Designing a minibinder for GDP-mannose pyrophosphatase

The target is a bacterial GDP-mannose pyrophosphatase, or possibly one domain of it: MEVERVERSETVFAGRLLQVSRDHVLLADGRRAIREVAHHPGAVAILPIRDDGRIVFVRQYRYAVGKTLLEIPAGTREANEEPDACALRELEEETGYRAGRLRELIRFYVSPGWTDEELVVFVAEALSAGAAHPAGDERLHVVELAPEEAREALRTGSICDAKSVIALLGYFGWTLL

The starting binder is: DRWIEVTPELQLRVQRRYLRRRMRDRDVDDAEEERAEAAFDALAEEARASGAGLTIADVRRLY

Every structure and binding outcome here comes from computation, and none has been measured.

The first design combines E5M, G53S and L54K, all in binder loops. E5 grazes target G100 and R101, G53 grazes target R98, and L54 lies just within reach of R98 and E92. Gain, loss or no change?

Prediction: No change. M5 rests against target R101 and K54 hydrogen-bonds to the R98 backbone, while binder R17 loses its bond to target N80. These shifts may be minor or may cancel. The starting binder remains the current lead.

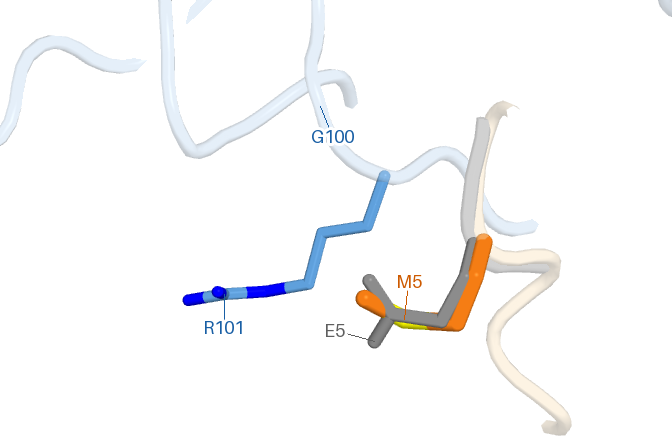
E5M beside target G100 and R101, with the old side chain gray, the new one orange and target residues blue. Each close-up shows one of several predicted models, with close polar atoms joined by dashes; the text goes by what most predictions agree on, which may be fewer bonds.

Binder R17, in the first helix, forms a salt bridge with target E81 and hydrogen-bonds to the backbone of A79 and N80. Is the charge reversal R17E an improvement or a regression?

Prediction: Neither; it performs on par and is set aside. E17 has no lasting contact, though binder L54 gains a backbone bond to target R98. The arginine's polar contacts seem dispensable, perhaps because water competes for them.

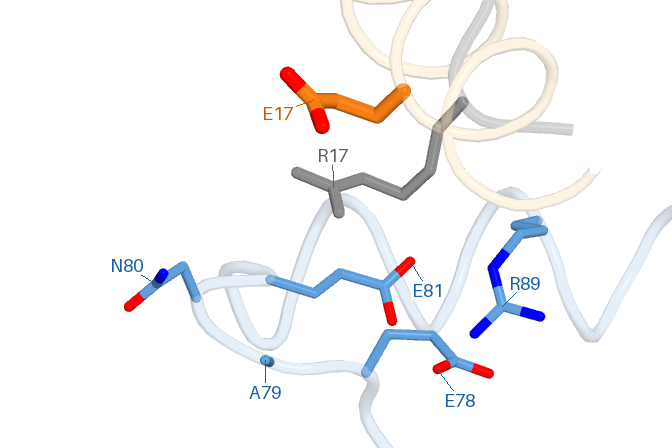
R17E near target E78, A79, N80, E81 and R89.

Binder V14 sits against A85, L88 and R89 of a target helix, L54 skims target E92 and R98, and R60 makes no lasting contact. Claim: a design with V14F, L54F and R60L binds about as well as the current lead. True or false?

Prediction: True, so the lead stands. F14 trades target R89 for D84, F54 makes a backbone bond to R98, and L60 stays unengaged. Binder L10 loses its contact with target L88, so the larger ring may simply rearrange the packing.

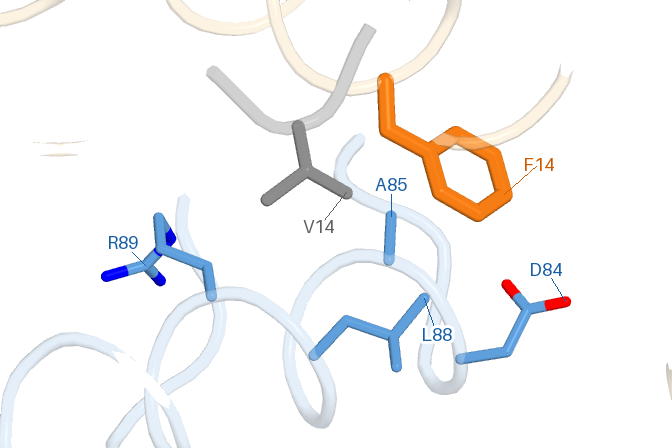
V14F against target D84, A85, L88 and R89.

Binder I4, in the opening loop, shares a backbone hydrogen bond with target L102. Does I4L bring a gain, a loss or no change?

Prediction: No change, and I4 stays. Leucine preserves the bond and also touches target D84, while binder R24 loses its salt bridge to target E78. A bond between backbones plausibly survives such a modest change of shape.

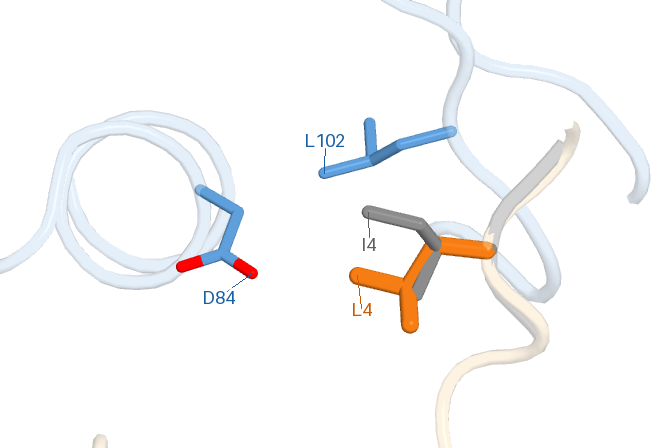
I4L with target D84 and L102.

Binder W3 lies across target strand residues R101, L102, R103, V123 and E125. Does W3Y improve binding or set it back?

Prediction: A regression, so W3 stays. The model no longer places the binder with confidence, leaving no contacts to interpret. Tryptophan's double ring probably covers this broad patch better than the smaller tyrosine can.

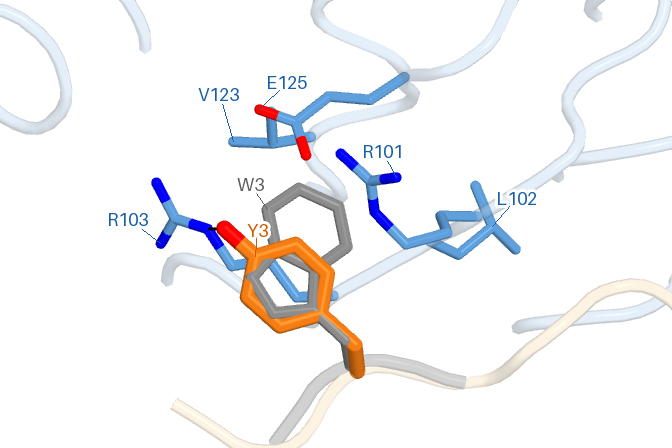
W3Y at target R101, L102, R103, V123 and E125.

Binder R60, in the third helix, has no consistent partner. Claim: R60H leaves binding about the same. True or false?

Prediction: False; the variant binds better and becomes the current lead. H60 settles against H133 in a target loop, and binder T55 gains contact with target R98, although R24 lets go of target E78. The compact ring seems to fit beside H133, where neither arginine nor the earlier leucine made steady contact.

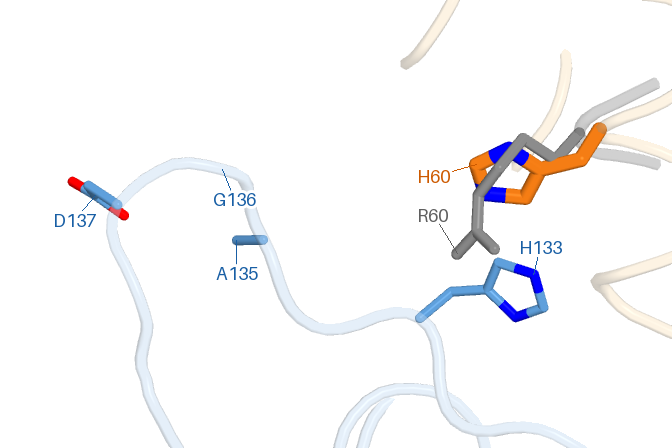
R60H near target H133, A135, G136 and D137.

Binder S50, in the second helix, makes no regular contact with the target. Gain, loss or no change from S50A?

Prediction: Gain, and it joins R60H in the lead. A50 is no more engaged than serine, so contacts do not explain the result. Alanine favors helices and may steady the binder's fold.

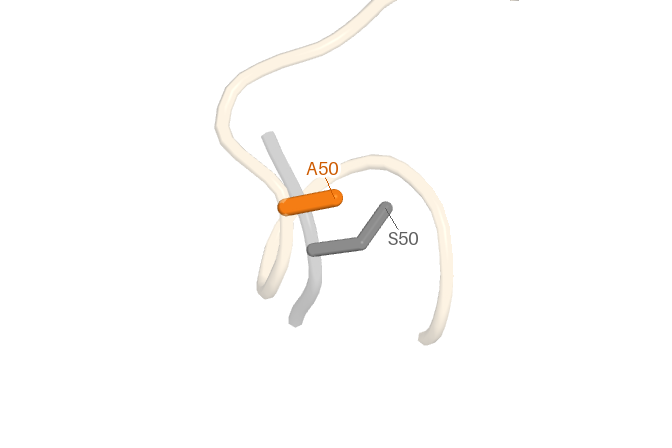
S50A, with no target residue close enough to be drawn.

Binder L10, in the first helix, touches only target L88. Is L10S a step forward or back?

Prediction: A large step back, with no reliable placement of the binder, so L10 stays. Small, polar serine probably leaves hydrophobic surface uncovered. Since the V14F design lost the L10 contact with target L88 without harm, leucine may also support the binder's own structure.

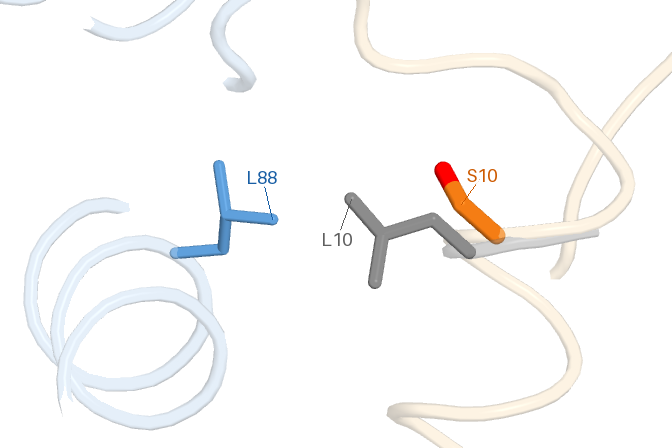
L10S beside target L88.

Now take I4L, E5D and R17K together. Binder I4 bonds to the backbone of target L102, E5 brushes G100 and R101, and R17 now forms salt bridges with E78 and E81 and bonds to A79. True or false: this design and the current lead bind about equally?

Prediction: False; it binds far worse, has no dependable docking position and is dropped. I4L and R17E were each tolerated earlier, which casts suspicion on E5D, but the combination could equally be responsible.

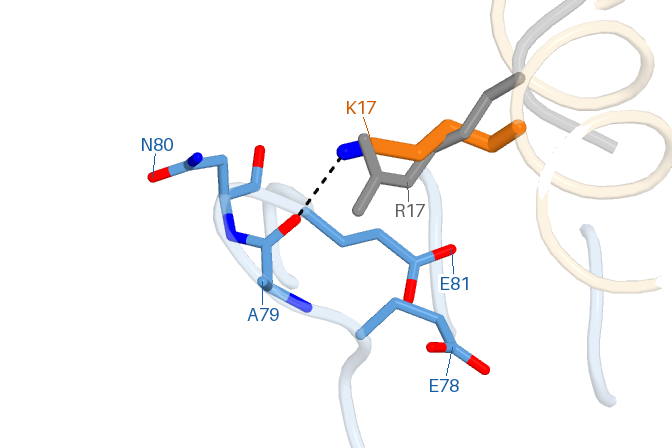
R17K near target E78, A79, N80 and E81.

Another design joins I4M, E5I and I56L. Binder I4 and E5 lie along the target strand as before, while I56, in the third helix, touches target E92, E93 and H133 and makes a backbone bond to E92. Gain, loss or no change?

Prediction: A large loss, and the lead holds. M4 adds packing with target D84 and L102, and I5 remains marginal. L56 retains only its packing against E92, and binder T55 and H60 lose their contacts. A loosened third helix is a plausible cause, though no substitution is tested alone.

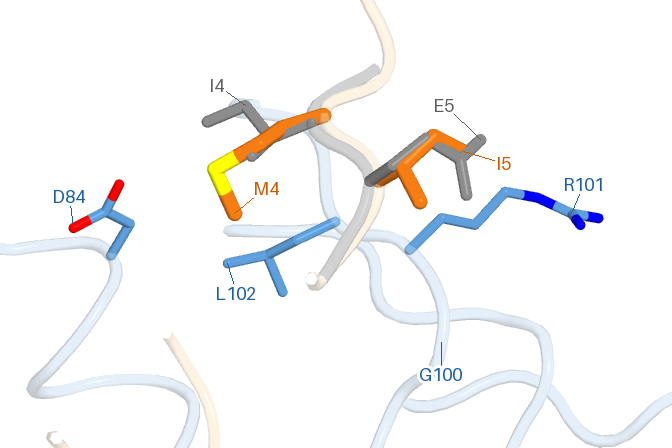
I4M and E5I with target D84, G100, R101 and L102.

Binder V6 nestles among target L88, A99, G100 and R101, with a backbone hydrogen bond to G100. Is V6W an improvement or a regression?

Prediction: A severe regression, so V6 stays. No trustworthy arrangement of the complex emerges. Tryptophan is probably too large for this space between helix and strand, and may pry the backbones apart.

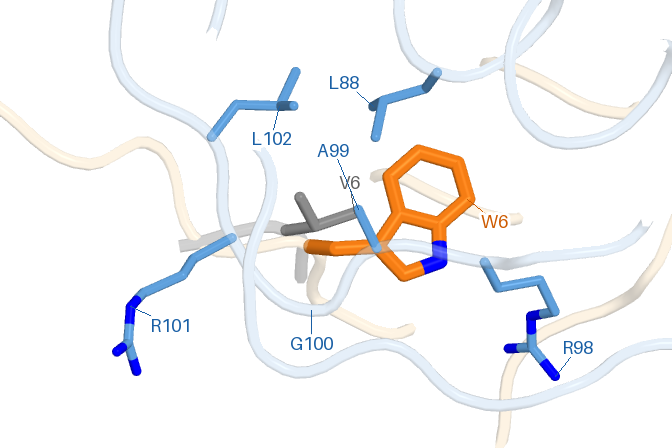
V6W among target L88 and residues R98 to L102.

Binder R21 forms salt bridges with target E78 and E93 but sits near the like-charged R89. Binder A52 has no partner, and I56 touches target E92, E93 and H133. Claim: R21K, A52E and I56M together leave binding about level. True or false?

Prediction: False; binding improves, and all three enter the lead. M56 preserves the isoleucine's contacts and also reaches target R89. K21 keeps only the E93 salt bridge, and E52 stays unengaged. Flexible, unbranched methionine may fit well against the carbon stems of these charged residues, but the credit cannot be separated.

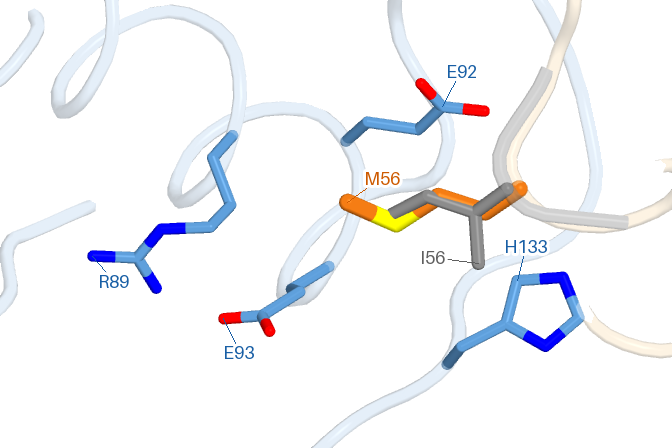
I56M with target R89, E92, E93 and H133.

Binder V14 still rests on target A85, L88 and R89. What does V14A bring: gain, loss or no change?

Prediction: A large loss, so V14 stays. Alanine reaches only target A85, and binder T55, M56 and H60 each lose a contact, despite a new salt bridge from binder R13 to target D84. As phenylalanine was tolerated in an earlier design, this position appears to need enough hydrophobic bulk to reach target L88.

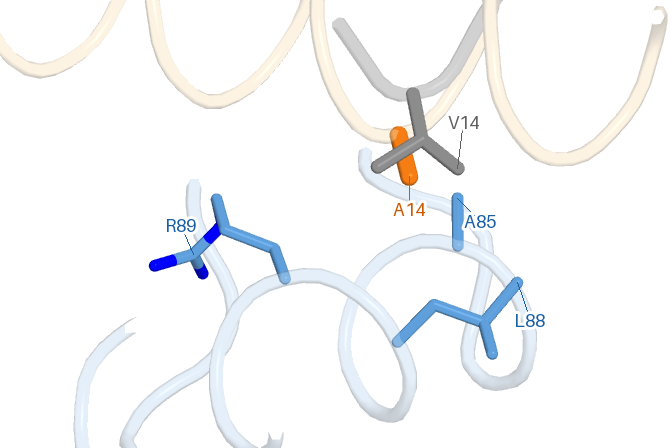
V14A facing target A85, L88 and R89.

Binder D1 leans on target R103 and forms a salt bridge with it. Is D1Q better or worse for binding?

Prediction: Neither, and the lead is unchanged. Neutral Q1 only skims target R103 and E104. A salt bridge at a mobile chain end probably contributes little.

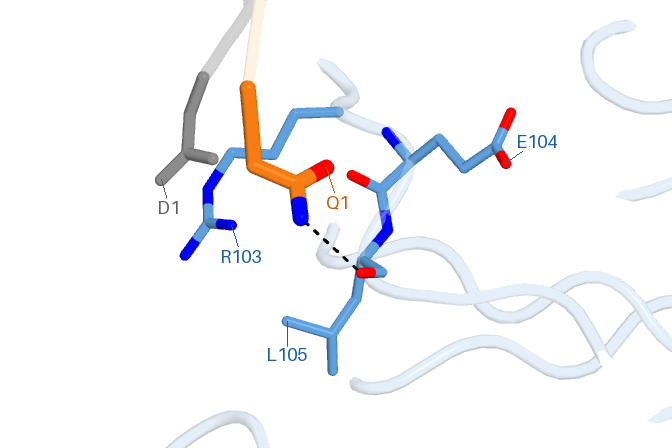
D1Q near target R103, E104 and L105.

Consider D1S, R2H, R17G and A57D. Binder D1 pairs with target R103, R2 grazes L102 to E104, R17 touches E81 and bonds to A79, and A57 just reaches H133. Claim: this design binds on par with the current lead. True or false?

Prediction: False; it binds better, and all four are carried forward. D57 hydrogen-bonds to target H133, and binder K21 gains contact with target R89. S1 and G17 have no lasting contacts, and H2 remains peripheral. Aspartate suits a histidine partner, so the new bond may help, though its effect is not isolated.

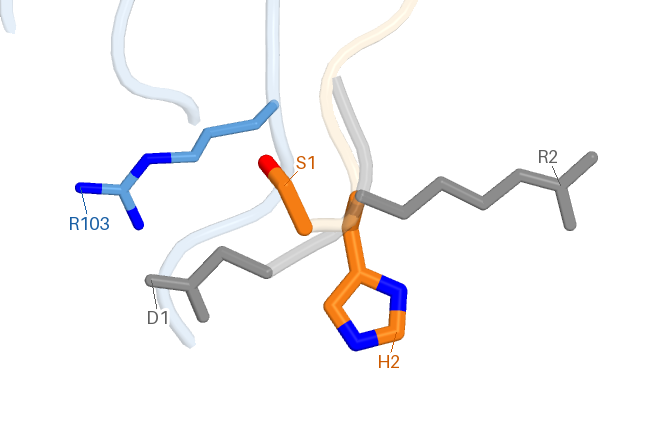
R2H and D1S near target R103.

Now combine E5P, R13K, Y18F and K21R. Binder E5 brushes target G100 and R101, R13 forms a salt bridge with D84, Y18 lies against R89 and E93, and K21 pairs with E93. Gain, loss or no change?

Prediction: A large loss, and none is kept. P5 and F18 touch the same residues as their predecessors, but K13 loses the bridge to target D84, and R21 pairs with target E78 and E90 instead of E93. Binder Q15 also loses its hydrogen bond to target E92. Disruption of this polar network, or proline's constraint on the loop, could be responsible.

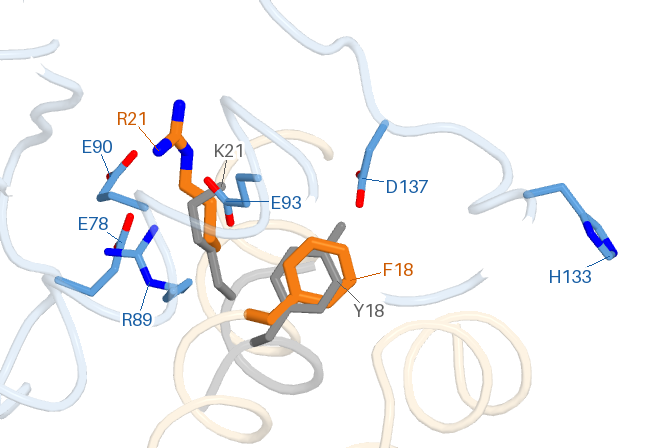
K21R and Y18F with target E78, R89, E90, E93, H133 and D137.

The best design carries D1S, R2H, R17G, R21K, S50A, A52E, I56M, A57D and R60H. It has a confidently modelled interface and is predicted to bind far better than the starting binder: SHWIEVTPELQLRVQRGYLRKRMRDRDVDDAEEERAEAAFDALAEEARAAGEGLTMDDVHRLY

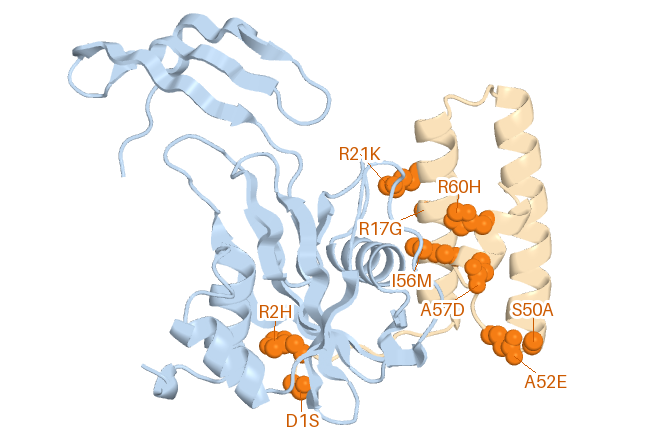
The final complex, with the target pale blue, the binder pale orange and side chains that differ from the start as orange spheres.

Against this target, the predictions favor well-sized hydrophobic anchors: tryptophan at binder position 3 over the target strands, compact valine at 6, and leucine at 10 and valine at 14 against target L88. The backbones of binder residues 4 and 6 pair with target L102 and G100. In the third helix, histidine at 60 is favored beside target H133, with methionine at 56 and aspartate at 57 supported only as parts of combinations. Alanine at 50 is favored away from the interface.

The best model also pairs binder Q11 and Q15 with target E92, R13 with target D84, and K21 with target E93, whereas the salt bridges from binder positions 1 and 17 appear expendable. The predictions argue against shrinking the anchors at 3, 10 and 14 or crowding position 6, and suggest caution with changes that pull the third helix away from target H133.